Mutating a minibinder against a Verrucomicrobiota AIG2-like protein

A helical tyrosine, next in sequence to an arginine, was the landmark of this site on a gamma-glutamylcyclotransferase AIG2-like domain-containing protein from Verrucomicrobiota. All structures and binding changes here came from computation, not experiment.

Target sequence: MNDELKTRVFVYGTLKPGGRYHEKFCGGFNFQFQPAKVRGQLFDFPHLNYPGATEVQNNWIQGMLLLFAEPPSQVLPALDELEGFSPDREPQLNEYYRKEVPVYDQDSEKSIGQGWCYFMNQERICKDGGIPISAGSWEEGEPA

Starting binder, 83 residues: SSELLERGKRLFEEVYRKHMPDAADIADEVLENFPRFMRLSIDEIEEEIEERFPNLSESQVKRITQAMSAIKRFYERAKRRLQ

Predicted structure:
């Protein structure tokens, strides 16, 4: 049927509700959110106060599915700017890249459709000293 | 203490150079004014970076701001332990 919510984005870092960039980015859009998870491995960078993730399929990343009323042509370019991604840039120059992935309800593990998710390649995770978070949930450090 | 500030500056330089090697001018500005940046709130830091470096991408501003946030937390924790 008609989808009032045209763009679905899974977030696990500073864009989560309560994160520094949640209101700064999402406040310009008409959106809803719900708890969710995707397959992948989450990493912390102890001195950077933002996380990264890889696409491995043997773990879970806990987060929020953001559901925007606006179309992908409006939402994704703005997110790409915030995440340092361009489809026209050499891959090693991007901070994150994005893919549409299956998204699951956090509690029931039932599929709730596809959503866009930003990942880092493993080379960057290693270079930046990423520490795996086995529990799959990242919490932003509060500023002093 | 000036020793604590010097350690914070070295940590910032190490983190920043490793993650943003193409933005040397920004690192130099922060290091030259490091004590002042440590006294600003994170909102004030983000605003000042945007004002001083209007050509930065949104992602660059975010990463500098978050790195400063992490370093400020480290600095404040270390400062409290000395008191």
């Amino acid at each position: 049927m008609n989808d009032e919510l045209k763009t679905r984005v899974f977030v696990y870092g500073t864009l989560k509700p309560g994160g520094r960039y949640h209101e700064k980015f999402c406040g310009g859009f008409n959106f809803q959110f719900q708890p969710a998870k995707v397959r992948g491995q989450l990493f912390d960078f102890p001195h950077l106060n933002y996380p990264g993730a890889t696409e491995v399929q043997n773990n879970w990343i806990q987060g929020m599915l953001l559901l925007f009323a606006e179309p992908p042509s409006q939402v994704l370019p703005a997110l790409d700017e915030l995440e340092g991604f361009s489809p026209d840039r050499e891959p090693q120059l991007n901070e994150y890249y994005r893919k549409e992935v299956p998204v699951y309800d956090q509690d029931s593990e039932k599929s709730i459709g596809q959503g866009w998710c930003y990942f880092m390649n493993q080379e960057r995770i290693c270079k930046d000293g990423g520490i795996p978070i086995s529990a799959g949930s990242w919490e932003e450090g509060e500023p002093a | 203490s000036s020793e604590l500030l010097e350690r914070g500056k070295r940590l910032f330089e190490e983190v920043y150079r490793k993650h943003m090697p193409d933005a040397a001018d920004i690192a130099d500005e922060v290091l030259e004014n490091f004590p002042r940046f440590m006294r600003l709130s994170i909102d004030e830091i983000e605003e000042e970076i945007e004002e001083r470096f209007p050509n930065l991408s949104e992602s660059q501003v975010k990463r500098i701001t978050q790195a400063m946030s992490a370093i400020k937390r480290f600095y404040e924790r270390a400062k409290r332990r000395l008191q």

That tyrosine, the target's Y21, met binder helices 3 and 4, while helix 1 lay against the target's H47 and L48. Each mutant was compared with the parent sequence, meaning the best design up to then. Mutations always refer to the binder.

The first mutant combined K18A and R73Q. K18 had grazed the target's K127, and R73 had rested on its G141 and E142. The predicted grip loosened sharply. No reliable pose emerged, so neither mutation could be singled out.

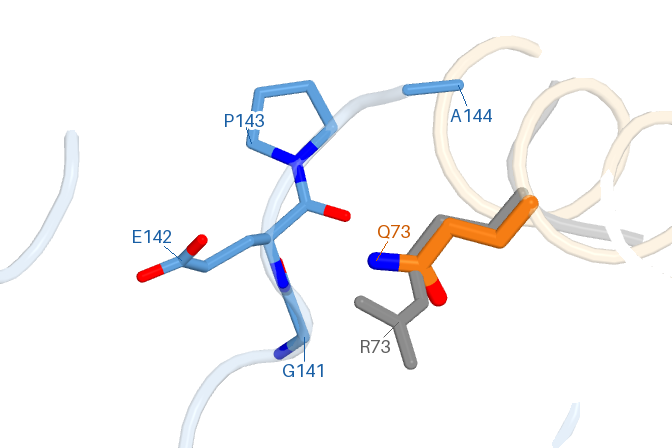
R73Q laid onto the parent's pose, with the old side chain gray, the new one orange and target residues G141 to A144 blue. In every panel, a dashed line is a polar contact in that particular model; only those that persist from model to model count as bonds in the text.

Next came S57Y with R63N. S57 had no lasting contact, whereas R63 lay against the target's Y50 and formed a salt bridge with its E95. Modelled with the target, this mutant seemed a far weaker binder and could not be placed reliably. Short, neutral asparagine cannot make that bridge, a plausible cause, though S57Y may have contributed.

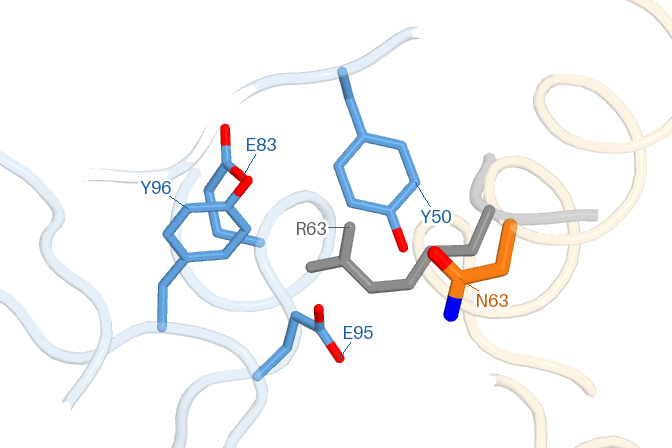
R63N laid onto the parent's pose, near target Y50, E83 and E95.

Among S2E, K18E, E32D and E58Q, only E58Q replaced a well-engaged residue, which sat against the target's E81 and L82. Versus the parent sequence, predicted binding was about equal, and the mutations were dropped. Q58 hydrogen-bonded to E81 and the other three made no steady contact, suggesting that the charge at 58 was dispensable.

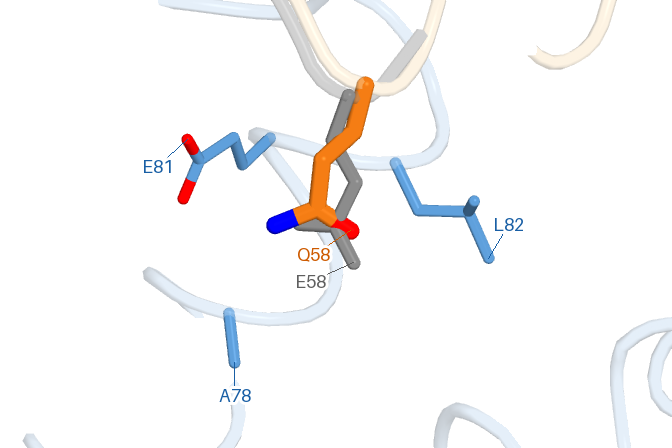
E58Q beside target A78, E81 and L82.

E58M alone replaced the same glutamate, again next to the target's E81 and L82. Predicted affinity improved, and this became the parent sequence. Methionine kept both neighbours and reached the target's F25. A flexible, nonpolar chain probably suited that phenylalanine and leucine better than an acid placed beside another acid.

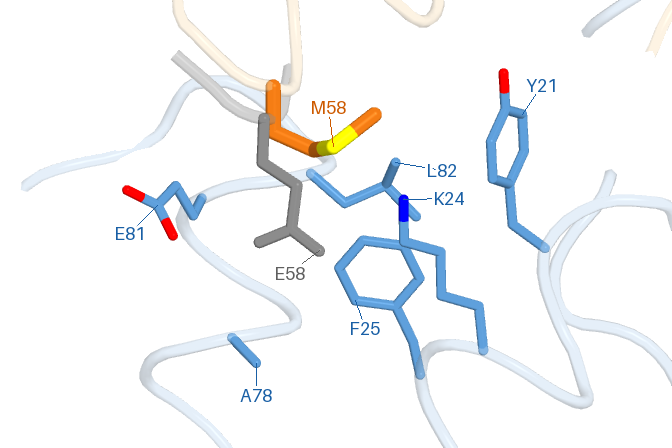
E58M with target F25, E81 and L82.

G8A and Q66M were tried together. G8 had no steady partner, while Q66 touched the target's Y21, N49 and Y50 and hydrogen-bonded to the N49 backbone. Per the model, binding moved neither up nor down, so the parent stayed. M66 lost the hydrogen bonding but added the target's R20, perhaps an even trade.

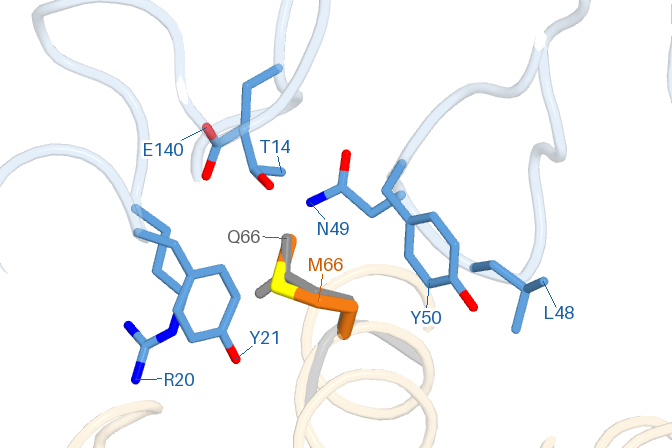
Q66M among target R20, Y21, N49 and Y50.

A67S added a hydroxyl to an alanine that only brushed the target's H47 and L48. The computed grip neither tightened nor loosened, and the mutant was set aside. Serine brushed the same pair, apparently gaining nothing from its hydroxyl.

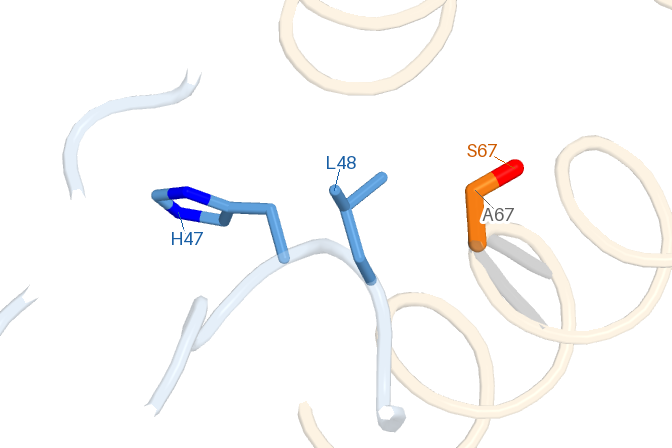
A67S next to target H47 and L48.

Another mutant carried E46L, M58R, S59Y and Q66H. On the target, E46 had engaged R20 and Y21, M58 the F25 patch, S59 the E81 backbone, and Q66 the surface around N49. The modelled mutant looked far weaker, with no trustworthy pose. Losing a salt bridge and putting a charge on a nonpolar patch were both plausible causes.

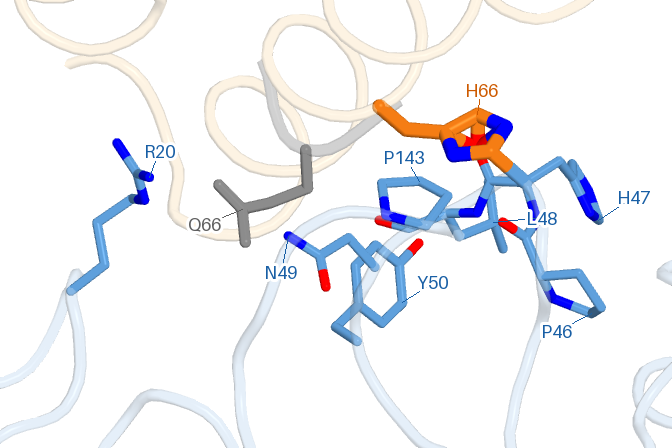
Q66H with target R20, L48, N49 and Y50.

A23L and N33L were then combined with Q66M and A67S. A23 and N33 had no steady contacts, Q66 lay on the target's Y21, N49 and Y50, and A67 skimmed its H47 and L48. Against the parent sequence, this was predicted to be the stronger binder, and all four mutations were carried forward. M66 again added the target's R20, and binder E46 regained a salt bridge to the target's K24. Neither leucine settled on the target, and the other two mutations had shown no benefit earlier, so the contacts did not clearly explain the gain.

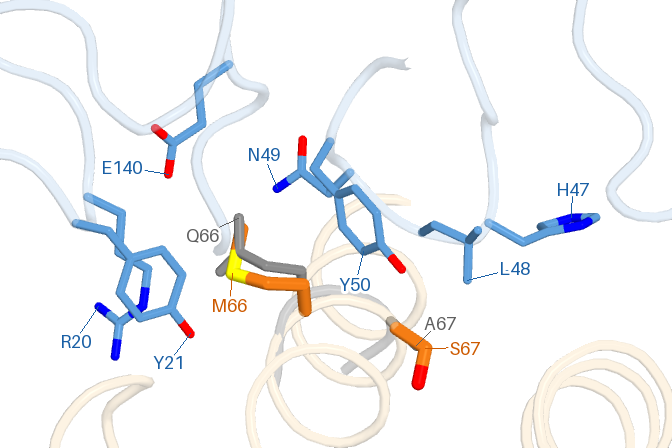
Q66M and A67S near target R20, Y21 and H47 to Y50.

I42W, A70D, K72P and R73N followed. I42 had touched the target's R20, A70 its H47, and R73 its N49 and G141, while K72 had no partner. Predicted affinity fell steeply. W42 stayed on R20, but D70 left H47 and N73 held nothing. Proline may also have distorted helix 4, since it cannot donate a backbone hydrogen bond.

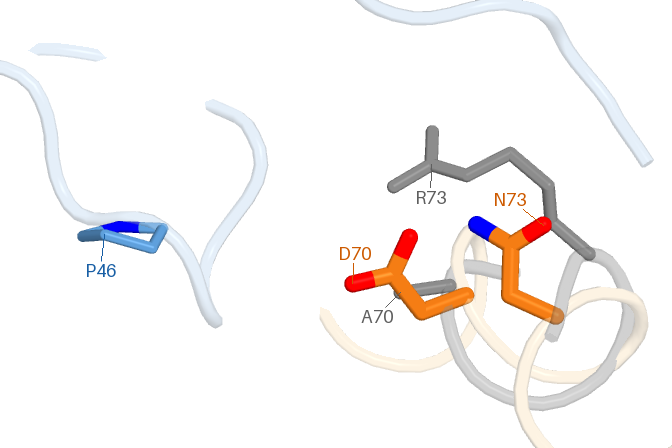
R73N and A70D near target P46, with the old binder laid onto the new pose.

M58F, K62Y, A70P and K72V came as a set. M58 had rested on the target's F25 and E81, A70 on its H47, and K72 on nothing. K62 had lain along the target's Y21, Y50 and L82, forming a salt bridge with E83. Computed binding moved far downward. F58 spread over more of the target and Y62 hydrogen-bonded to its T14, but the E83 bridge vanished. That loss or the helical proline could have outweighed the added contacts.

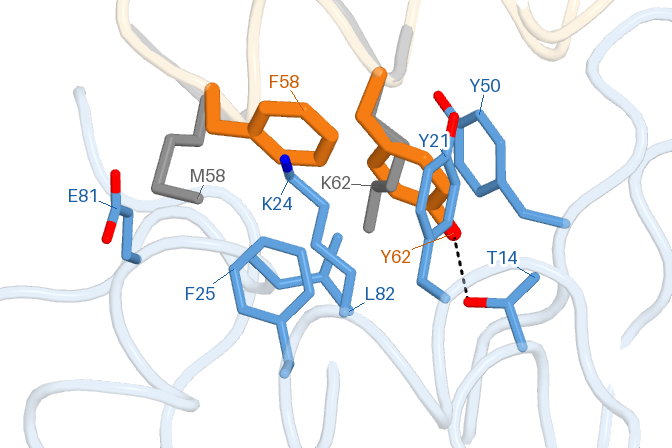
K62Y and M58F among target T14, Y21, F25, Y50 and L82.

K62Q changed only the lysine that paired with the target's E83. The predicted grip slackened greatly. Glutamine still touched the target's Y21 and L82 and kept a hydrogen bond to the L82 backbone, but lost Y50 and the salt bridge. Lysine's positive charge and reach were probably what mattered.

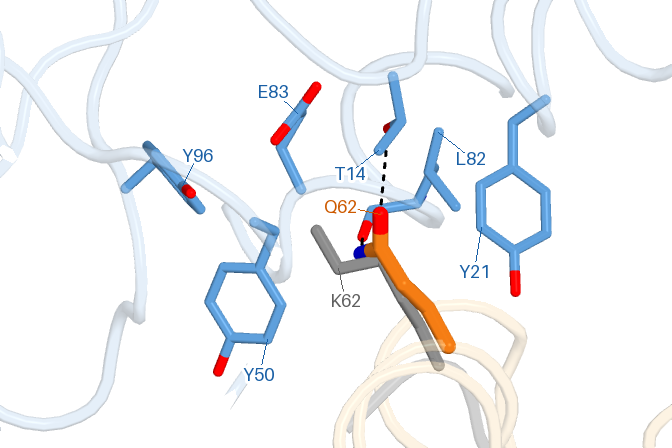
K62Q with target Y21, Y50, L82 and E83.

E46D, K62L, R63Q and R73K altered four charged residues. E46 had paired with the target's K24, K62 with its E83, and R63 with its E95 and D128, while R73 hydrogen-bonded to its N49. In the model, this mutant appeared much weaker and found no convincing pose. Removing two positive charges that faced acids was a likely contributor.

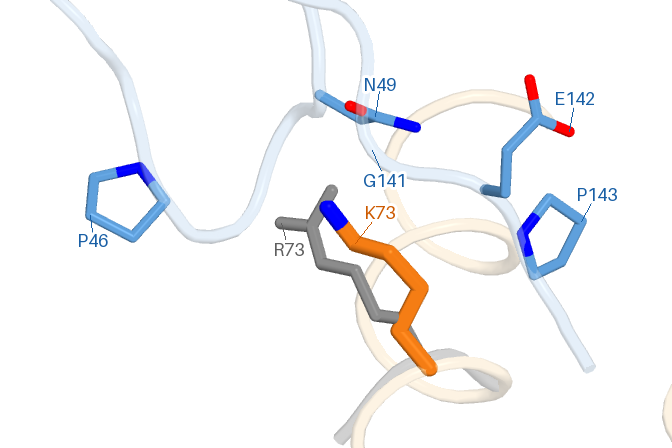
R73K laid onto the parent's pose, near target N49, G141 and E142.

K62H put a ring in place of the lysine running past the target's Y21, Y50 and L82 to E83. Versus the parent sequence, it was predicted to bind far more weakly. Histidine kept the packing but lost the salt bridge and the hydrogen bond to the L82 backbone. A shorter, mostly neutral side chain apparently could not compensate through packing alone.

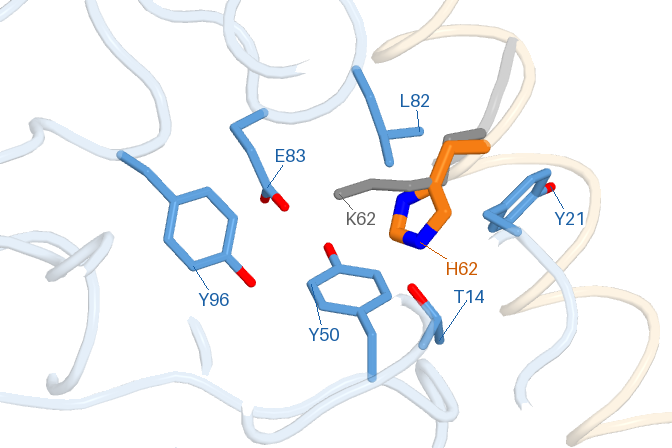
K62H with target Y21, Y50, L82 and E83.

E46I and A70T replaced a glutamate bonded to the target's Y21 and K24 and an alanine resting on its H47. Computed affinity was greatly reduced. I46 only skimmed the target's R20 and Y21. T70 kept H47, though binder F74 lost its contacts. The missing acid seemed the likelier cause, but threonine's bulk could not be excluded.

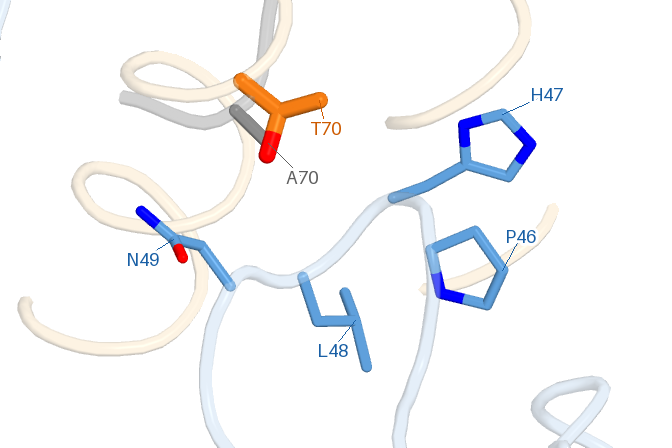
A70T beside target P46 to N49.

I42L, S59L, M66L and R73Q were made together. On the target, I42 had touched R20, S59 the E81 backbone, M66 the R20, Y21, N49 and Y50 cluster, and R73 both N49 and G141. Per the model, binding moved downward. L42 held R20, but L59 traded its backbone bond for the target's G84 and E95, and L66 and Q73 both lost N49. Any of those losses might have been responsible.

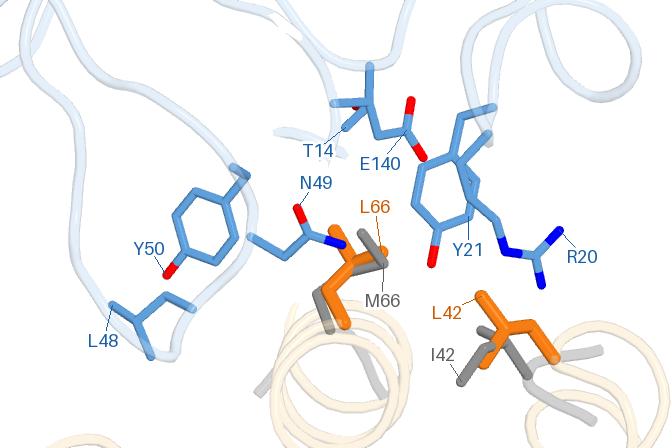
M66L and I42L around target R20, Y21, N49 and Y50.

L11M, I42V, K62Q and E76I changed residues that had met the target's H47, R20, E83 and A144, respectively. The modelled grip became much looser. V42 stayed on R20, M11 and I76 had no steady contacts, and Q62 again lacked the salt bridge. Given its earlier result, K62Q was probably enough to explain this.

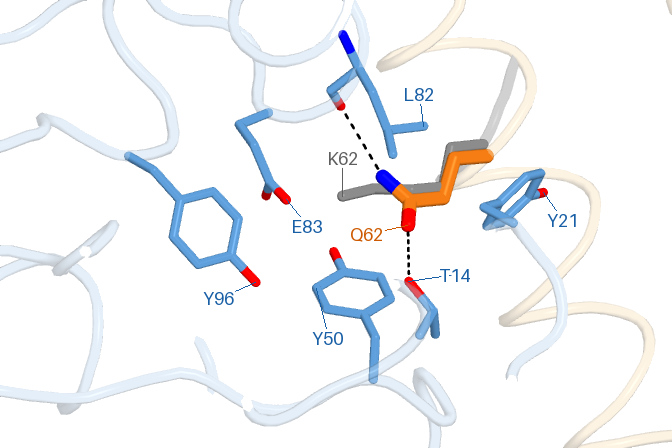
K62Q near target Y21, L82 and E83.

M20F and T65V replaced a loop residue with no steady contact and a threonine that grazed the target's Y21. Modelled in complex, this mutant seemed a stronger binder and became the parent sequence. Binder F20 settled on the target's L48 and V65 on its R20, while M66 extended to its T14 and E140. Extra nonpolar packing probably helped, although neither mutation was tested alone.

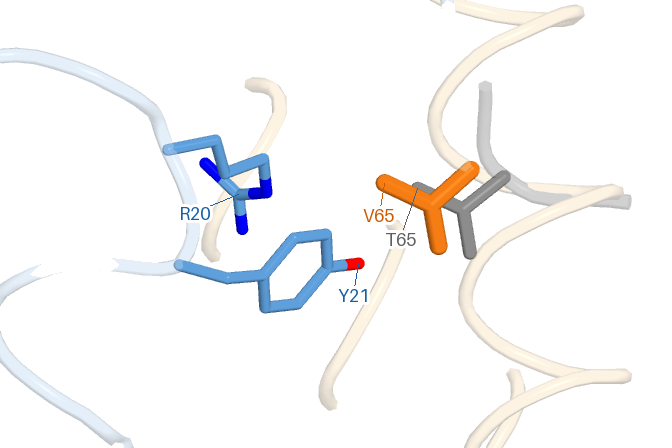
T65V beside target R20 and Y21.

E6R, L40M, M58Q and S67A were applied next. E6 and L40 had no steady partners, M58 lay on the target's F25 and E81, and S67 now met its L48 with a backbone hydrogen bond. Versus the parent sequence, this was predicted to be an equally good binder, and it was not kept. A67 made only glancing contact, but Q58 retained F25 and E81. The earlier Q58 had missed F25, so reaching that ring may have mattered more than methionine itself.

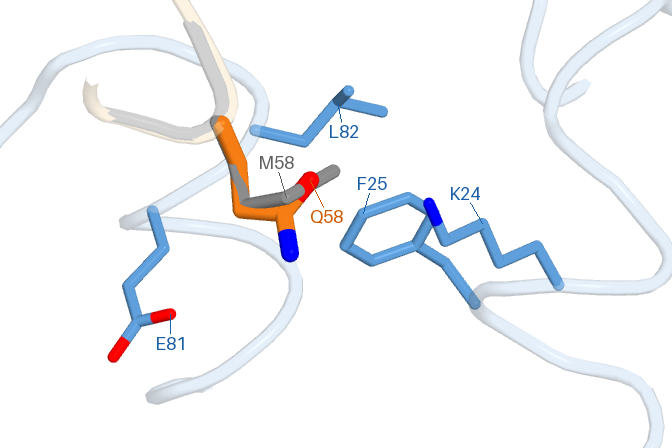
M58Q with target K24, F25, E81 and L82.

The best design overall carried M20F, A23L, N33L, E58M, T65V, Q66M and A67S. It had a confidently modelled interface and was predicted to bind far better than the start.

Final sequence: SSELLERGKRLFEEVYRKHFPDLADIADEVLELFPRFMRLSIDEIEEEIEERFPNLSMSQVKRIVMSMSAIKRFYERAKRRLQ

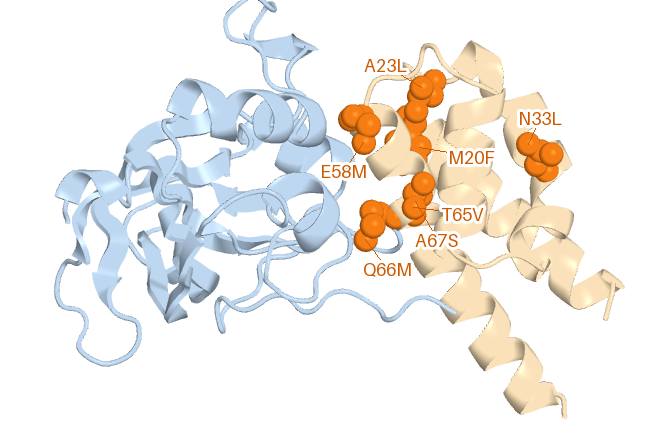
The whole final complex, with the target pale blue, the binder pale orange and side chains differing from the start as orange spheres.

For this target, the predictions most clearly favored lysine at binder position 62, lying along the target's Y21 and L82 to pair with E83. Less directly, since these were only mutated in combinations, they favored glutamate at 46 facing the target's R20, Y21 and K24, arginine at 63 facing its E95, and arginine at 73 near its G141.

Around those charges, the predictions favored uncharged packing: a flexible chain at 58 reaching the target's F25, methionine at 66 against its Y21 and Y50, and, as a pair, phenylalanine at 20 on its L48 and valine at 65 on its R20. They disfavored every replacement tried for K62, along with combinations that removed the other salt bridges, put proline in helix 4, or replaced the small A70 facing the target's H47.